Researcher: The binder, a nanobody, covers a patch of helices and adjoining loops on the SEC63 domain of Dictyostelium discoideum activating signal cointegrator 1 complex subunit 3.

Target: PMSMGKIASFYYLNYKTVQNFSDNIKRDSDIKTLLRVLSDAAEYSEFPVRHNEEILNQELNENLPIKIGNYEDSHTKVHLLLQAHFQRCPLPITDFTTDTKSALDQGIRILQAMIDVSFEYGYFATAIQVIRLLQMLVQGRWDYDSSLMTLPHINKDFAD

Starting binder: EVQLVESGGGLVQAGGSLRLSCAASGFTFRIFVMGWYRQAPGKQRVVVASINGNGDTGYSNSVKGRFTISRDNAKNTVYLQMNSLKPEDTAVYYCAKVNGNRLNPGPEGVSYWGQGTQVTVSS

Predicted starting complex, target first:
Amino acid sequence: PMSMGKIASFYYLNYKTVQNFSDNIKRDSDIKTLLRVLSDAAEYSEFPVRHNEEILNQELNENLPIKIGNYEDSHTKVHLLLQAHFQRCPLPITDFTTDTKSALDQGIRILQAMIDVSFEYGYFATAIQVIRLLQMLVQGRWDYDSSLMTLPHINKDFAD
Amino acid sequence: EVQLVESGGGLVQAGGSLRLSCAASGFTFRIFVMGWYRQAPGKQRVVVASINGNGDTGYSNSVKGRFTISRDNAKNTVYLQMNSLKPEDTAVYYCAKVNGNRLNPGPEGVSYWGQGTQVTVSS
């Protein structure tokens, strides 16, 4: 099987990111877990959380189906921006629009690496779920048939 | 602190019009679903209309075509234009900050209520 070092080199990813995939991606990982693995990527560690954005992140999470907390953290902000992207949620300030584009650009590459890691471990069900997450990211919408449809805040109006 | 202050209620003859306003403060108005609900005497509070941050609207069947909800994000204000009013529209009207992304949730989906404004439609 391809080494984690070769995957990191191919996708230009921090080895800690690929190690985190190995540690946290499981044979039967759901979308919620995989979204967390994505947003925890080291490539997002310096993602900007500007002065006074903590309260904006908190308010954004009130509208989103996955509650995460720790609103001063860069990885939390990425997670929230990705959810808002899937939900087509209005953003509180223009900087968040620019930040979302940055998070999406990195997210495609990171998800492709997550697919490769999942295949290397033979986690084919998980690989399908990572592919679904990639489709959600590209299409800018929640997956209607995902496990997230069981969350209390997701409804068909937004999946359409 | 979240505050929702309604105005524009009053007495009006059937067939008339009123415009309700709700001034919001203490939160980032533009990102939340806002709604108008009403409560007639002895009845439960029910949704009238709602509007999300993108401008999409929902209406109850009883008001569709007669009422229009709108928002002005620069003024942190949500409006309800009520035309062709009927005695059945008589109620206390409440401005609501909705939790989540659904249009027209039941009252259980509301995180904060205004104090309400009385609308009375005489026959």

What holds them together?

Modeller: Every structure and binding effect here is inferred by computation, not observed. Numbering is sequential, without an antibody scheme. In the binder's CDR1 loop, Thr28 hydrogen-bonds to target Glu59, while Arg30, Ile31 and Phe32 together cover target Glu59, Glu62, Asn63, Leu91 and Pro92. CDR2's Asn54 bonds to the backbone of target Arg88, and CDR3's Lys97 forms a salt bridge with target Glu62.

Researcher: Which direction does affinity move with binder asparagine 101 to glycine?

Modeller: Slightly upward, in the prediction. This CDR3 position gives up packing against target Gln87 and Phe158 for a backbone hydrogen bond to target Asn63, perhaps helped by glycine's flexibility. The variant becomes the best design so far, which is always the base and comparison for new substitutions.

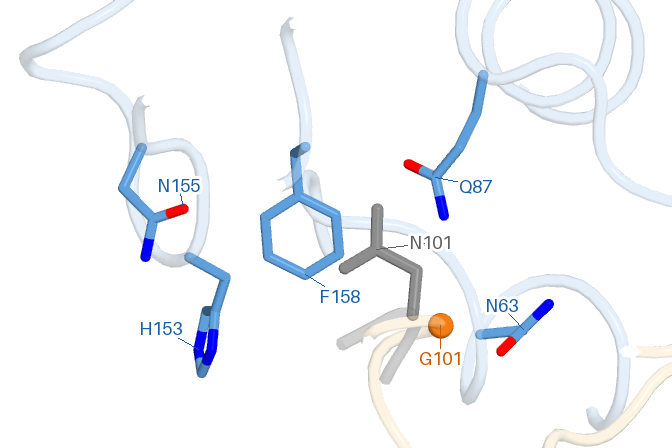
Asparagine 101 to glycine near target Asn63, Gln87 and Phe158, with old side chain gray, new orange and target blue. Here and below, any dashes link polar atoms that lie close in one sampled model; the description keeps to bonds found in a majority of the models.

Researcher: True or false: valine 98 to isoleucine, asparagine 99 to arginine, glycine 101 to asparagine and arginine 102 to glutamate together weaken binding.

Modeller: False; predicted binding barely shifts, and they are set aside. Binder 102 loses a salt bridge to target Asp157, possibly offset by new hydrogen bonds to target Gln87 and Asp160.

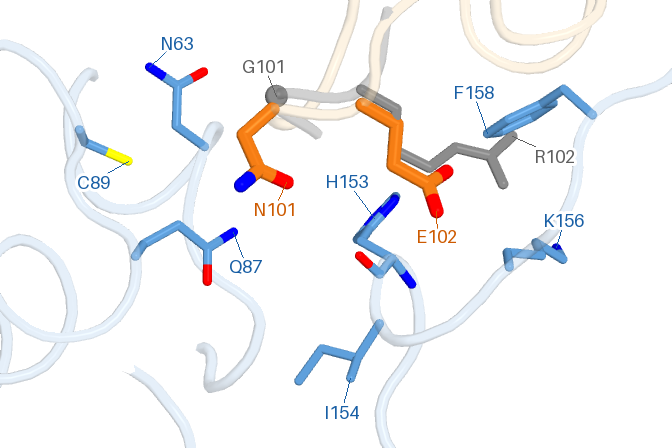
Arginine 102 to glutamate and glycine 101 to asparagine, near target Gln87, His153 and Phe158.

Researcher: Tell me plainly whether glycine 100 to threonine helps or harms.

Modeller: It probably harms predicted binding, so glycine stays. The binder's backbone here exchanges a hydrogen bond with target Glu62 for one with target Lys156, suggesting that the branched side chain rearranges CDR3.

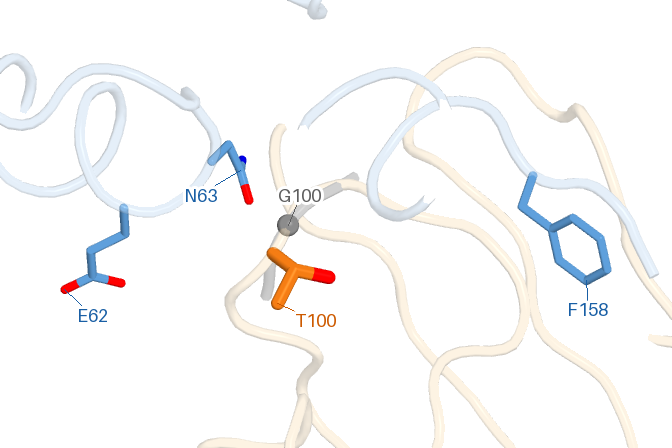
Glycine 100 to threonine, near target Glu62 and Asn63.

Researcher: How does threonine 28 to asparagine look?

Modeller: Very poor; predicted binding deteriorates sharply, and no reliable placement emerges. Binder Thr28, which stays, bonds to target Glu59 through backbone and side chain while touching target Pro92. Asparagine is also polar, but presumably has the wrong shape for both jobs.

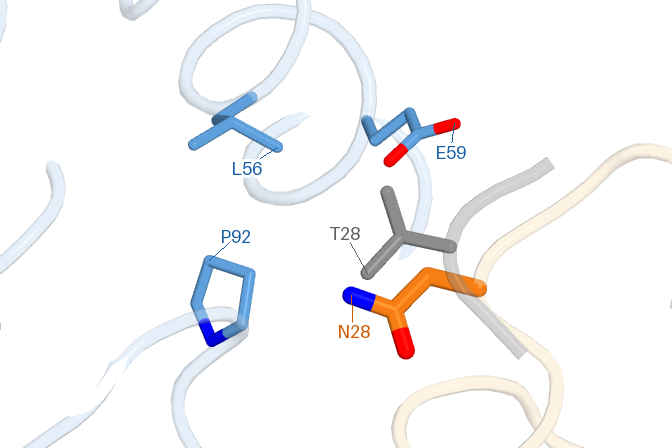
Threonine 28 to asparagine, near target Glu59 and Pro92.

Researcher: Determine whether binding rises after glycine 100 to glutamine.

Modeller: No, it is predicted to stay flat. Binder Gln100 keeps the backbone bond to target Glu62 and reaches target Lys67, but the nanobody shifts without net benefit. Glycine remains.

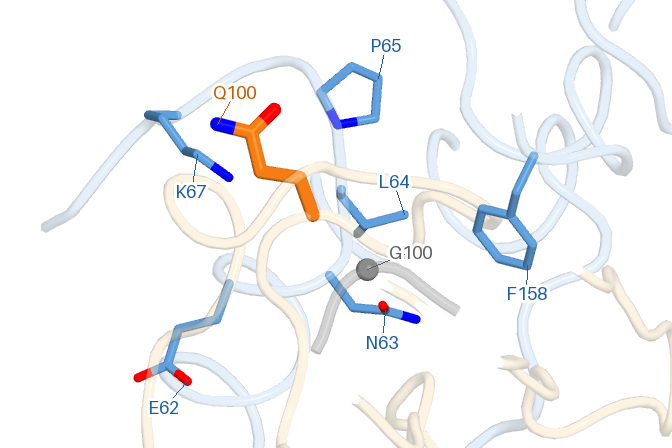
Glycine 100 to glutamine, near target Glu62 and Lys67.

Researcher: Where does affinity move with isoleucine 31 to leucine, glycine 100 to leucine, glycine 101 to alanine and arginine 102 to tryptophan?

Modeller: Far downward, as modelled, so all are dropped. The complex is too uncertain to read. Reshaping binder Ile31 against target Glu59 and Pro92 could be responsible, as could crowding CDR3.

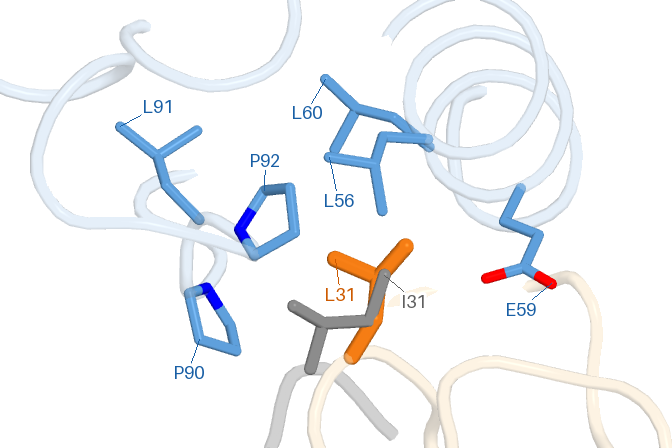
Isoleucine 31 to leucine, near target Glu59 and Pro92.

Researcher: True or false: asparagine 99 to lysine makes a weaker binder.

Modeller: False, it is predicted to be stronger, and becomes the best design so far. Binder Asn99 only grazes target Glu62, whereas lysine lies against it. A longer, positive side chain plausibly suits that acidic spot.

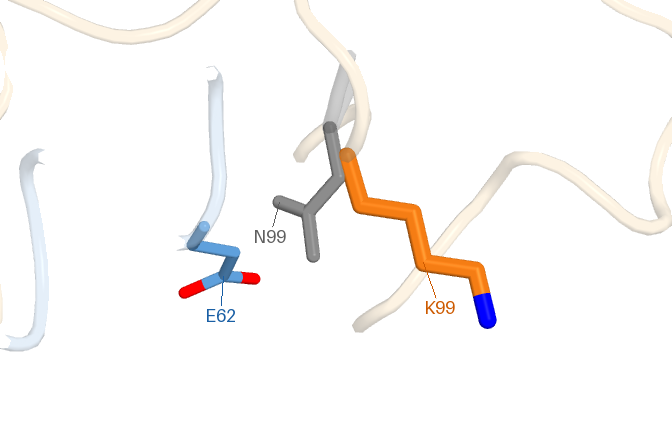
Asparagine 99 to lysine, near target Glu62.

Researcher: Do glycine 58 to phenylalanine, arginine 102 to glutamate, proline 105 to valine and glycine 109 to alanine help or harm?

Modeller: Neither, really, by prediction, so the variant is not kept. Binder 102 moves from target Phe158 to Leu151 and Pro152, and the other three make no lasting contact.

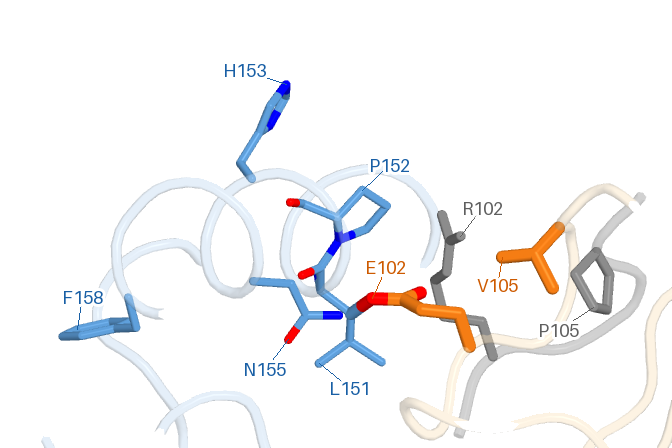
Arginine 102 to glutamate and proline 105 to valine, with target Leu151, Pro152 and Phe158.

Researcher: How do glycine 58 to phenylalanine, glycine 101 to leucine, arginine 102 to glutamate and proline 105 to valine look?

Modeller: Unremarkable, with computed binding unchanged, and the set is left behind. Binder Leu101 fits against target Asn63, Gln87 and Cys89, but binder 102 leaves target Phe158 and binder Gly100 loses its bond to target Glu62. These effects may cancel.

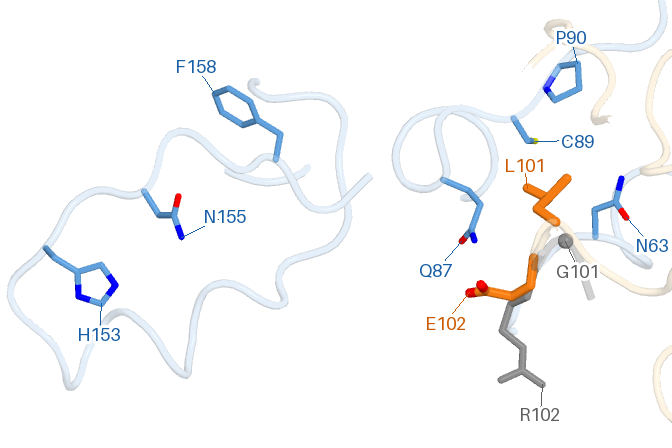
Glycine 101 to leucine and arginine 102 to glutamate, with target Gln87, Cys89 and Phe158.

Researcher: Determine whether binding rises after proline 105 to valine alone.

Modeller: No, predicted binding stays level, so proline remains. Neither side chain holds onto the target.

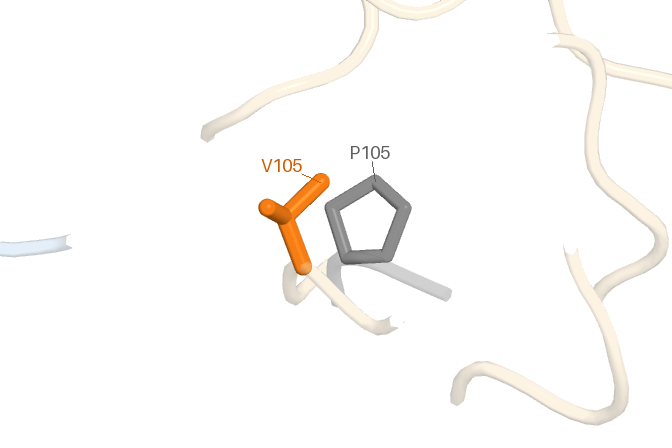
Proline 105 to valine, with no target residue close enough to draw.

Researcher: Which way does affinity go with valine 33 to threonine, glycine 101 to leucine, proline 105 to valine and glycine 109 to alanine?

Modeller: Upward, as predicted affinity goes, making this the best design so far. Binder Leu101 rests on target Cys89 and Pro90, and binder Gly100 switches its backbone bond from target Glu62 to Asn63. The other substituted positions lack steady contacts. Nonpolar packing may contribute, but leucine also appears in a neutral variant, so no single substitution earns the credit.

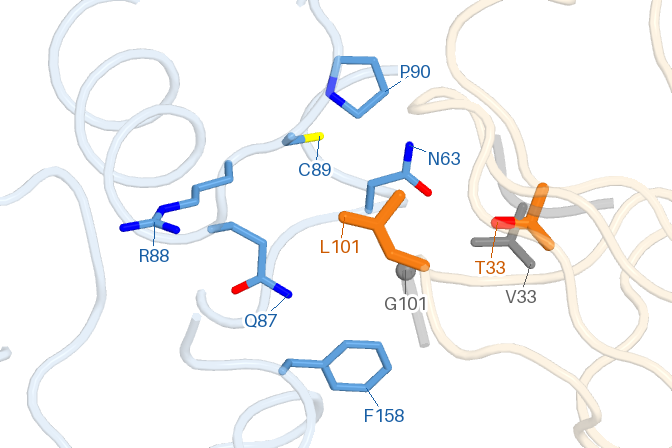
Glycine 101 to leucine and valine 33 to threonine, with target Asn63, Cys89 and Pro90.

Researcher: True or false: arginine 102 to valine weakens binding.

Modeller: True, predicted binding weakens, so arginine stays. Valine still touches target Phe158 and adds target Asn155, so the contacts do not explain the loss.

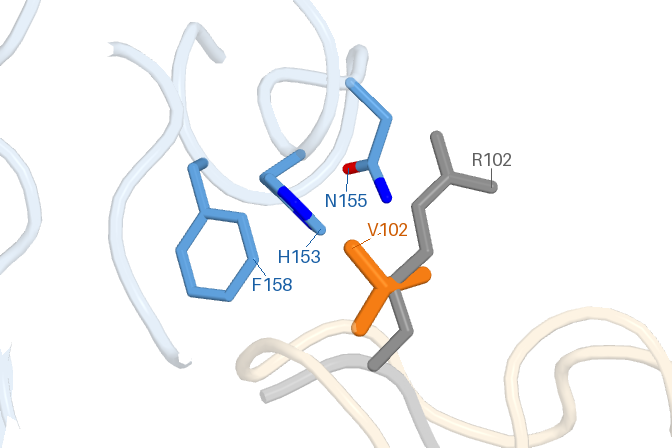
Arginine 102 to valine, near target Asn155 and Phe158.

Researcher: Tell me whether glycine 100 to threonine helps or harms in this newer background.

Modeller: Neither, in the prediction, and glycine is retained. A backbone bond to target Asn63 gives way to packing against target Ile154, apparently an even trade.

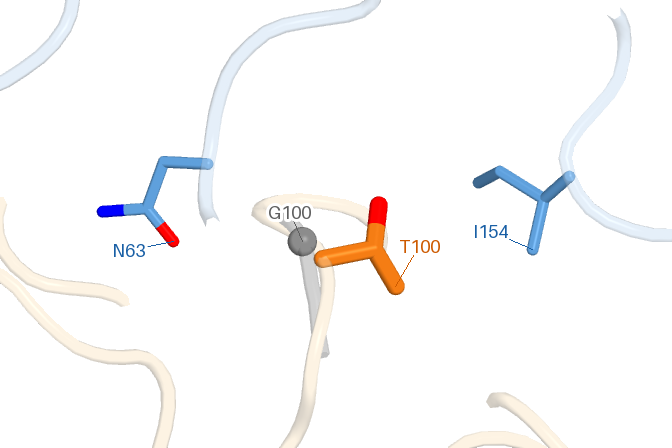
Glycine 100 to threonine, near target Asn63 and Ile154.

Researcher: How do phenylalanine 27 to lysine, phenylalanine 32 to tyrosine, lysine 97 to histidine and arginine 102 to tyrosine look?

Modeller: Very poor; modelled binding drops steeply, with no trustworthy arrangement, and they are discarded. Histidine, mostly uncharged, would likely forfeit the salt bridge to target Glu62, though any of the four could contribute.

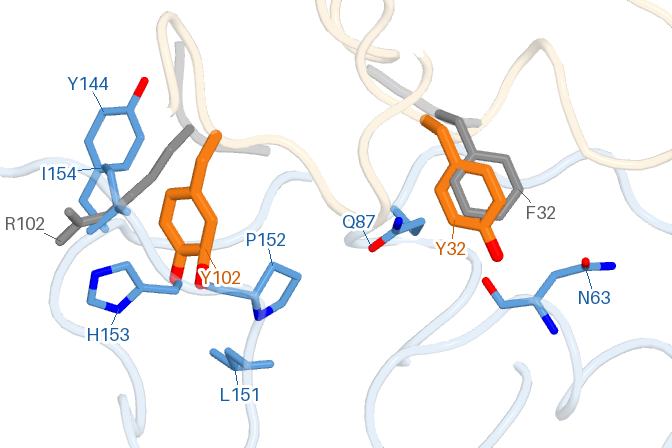
Arginine 102 to tyrosine and phenylalanine 32 to tyrosine, the old binder overlaid on the new pose, with target Asn63, Gln87 and His153.

Researcher: Does binding rise after glycine 58 to phenylalanine alone?

Modeller: No, it is expected to stay flat, so glycine stays. This CDR2 position has no steady contact beforehand, and the ring merely brushes target Asp160.

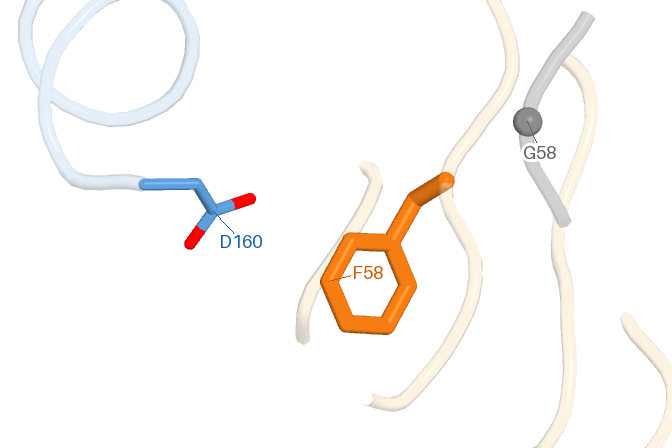
Glycine 58 to phenylalanine, near target Asp160.

Researcher: Which direction does affinity take with arginine 30 to isoleucine, phenylalanine 32 to serine, asparagine 54 to alanine and arginine 102 to leucine?

Modeller: Steeply downward, by prediction, and the variant is dropped. No dependable complex emerges. It lacks the ring covering target Glu59, Glu62 and Asn63 and the amide bonding to target Arg88; both are plausible causes, neither isolated.

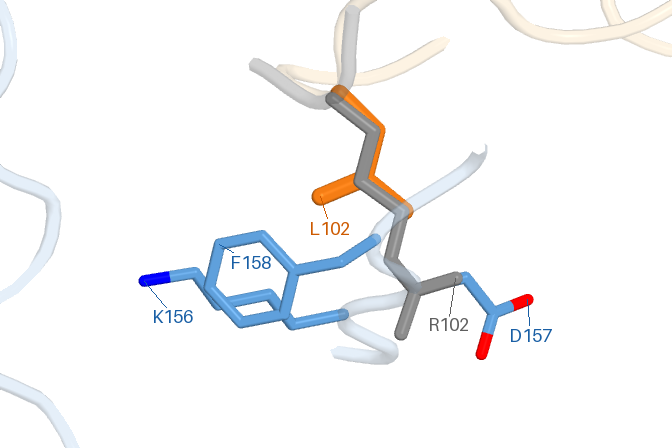
Arginine 102 to leucine, the old binder overlaid on the new pose, with target Lys156, Asp157 and Phe158.

Researcher: True or false: threonine 28 to histidine, arginine 30 to tyrosine, isoleucine 31 to leucine and leucine 101 to tyrosine weaken binding.

Modeller: True, computed binding weakens, so they are not adopted. The nanobody sits differently, with CDR1 leaving target Glu59 and Pro92 for target Lys32, Trp142 and Asp143, among others. The altered loop may no longer fit its original site.

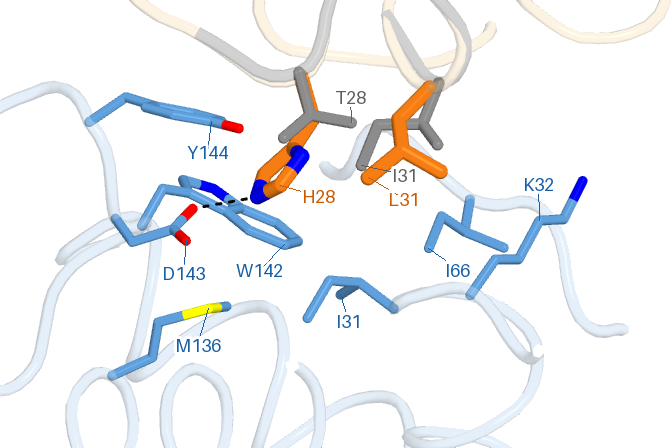
Isoleucine 31 to leucine and threonine 28 to histidine, the old binder overlaid on the new pose, with target Lys32, Trp142 and Asp143.

Researcher: Which design is best overall?

Modeller: The one carrying valine 33 to threonine, asparagine 99 to lysine, asparagine 101 to leucine, proline 105 to valine and glycine 109 to alanine. It is predicted to bind far better than the start, with moderate confidence in its interface.

Final binder: EVQLVESGGGLVQAGGSLRLSCAASGFTFRIFTMGWYRQAPGKQRVVVASINGNGDTGYSNSVKGRFTISRDNAKNTVYLQMNSLKPEDTAVYYCAKVKGLRLNVGPEAVSYWGQGTQVTVSS

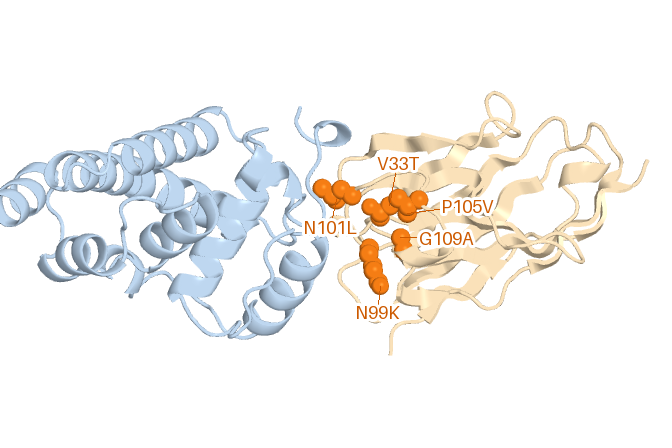
The final complex, target pale blue and binder pale orange, with side chains that differ from the start as orange spheres.

Researcher: What does this target want from a binder?

Modeller: The predictions favor preserving CDR1's hold: a small hydroxyl-bearing Thr28 at target Glu59, Arg30 and nonpolar Ile31 against target Pro92, and aromatic Phe32 across the helix. The favored design also keeps binder Asn54 bonded to target Arg88 and places positive Lys97 and Lys99 by target Glu62. Its CDR3 has flexible Gly100, Leu101 against target Cys89 and Pro90, and Arg102 on target Phe158.

Single substitutions argue against asparagine at binder 28 and valine at 102. Changing several interface residues together fares badly whenever a CDR1 contact residue is among them, while lone substitutions at peripheral binder positions 58 and 105 bring no predicted gain.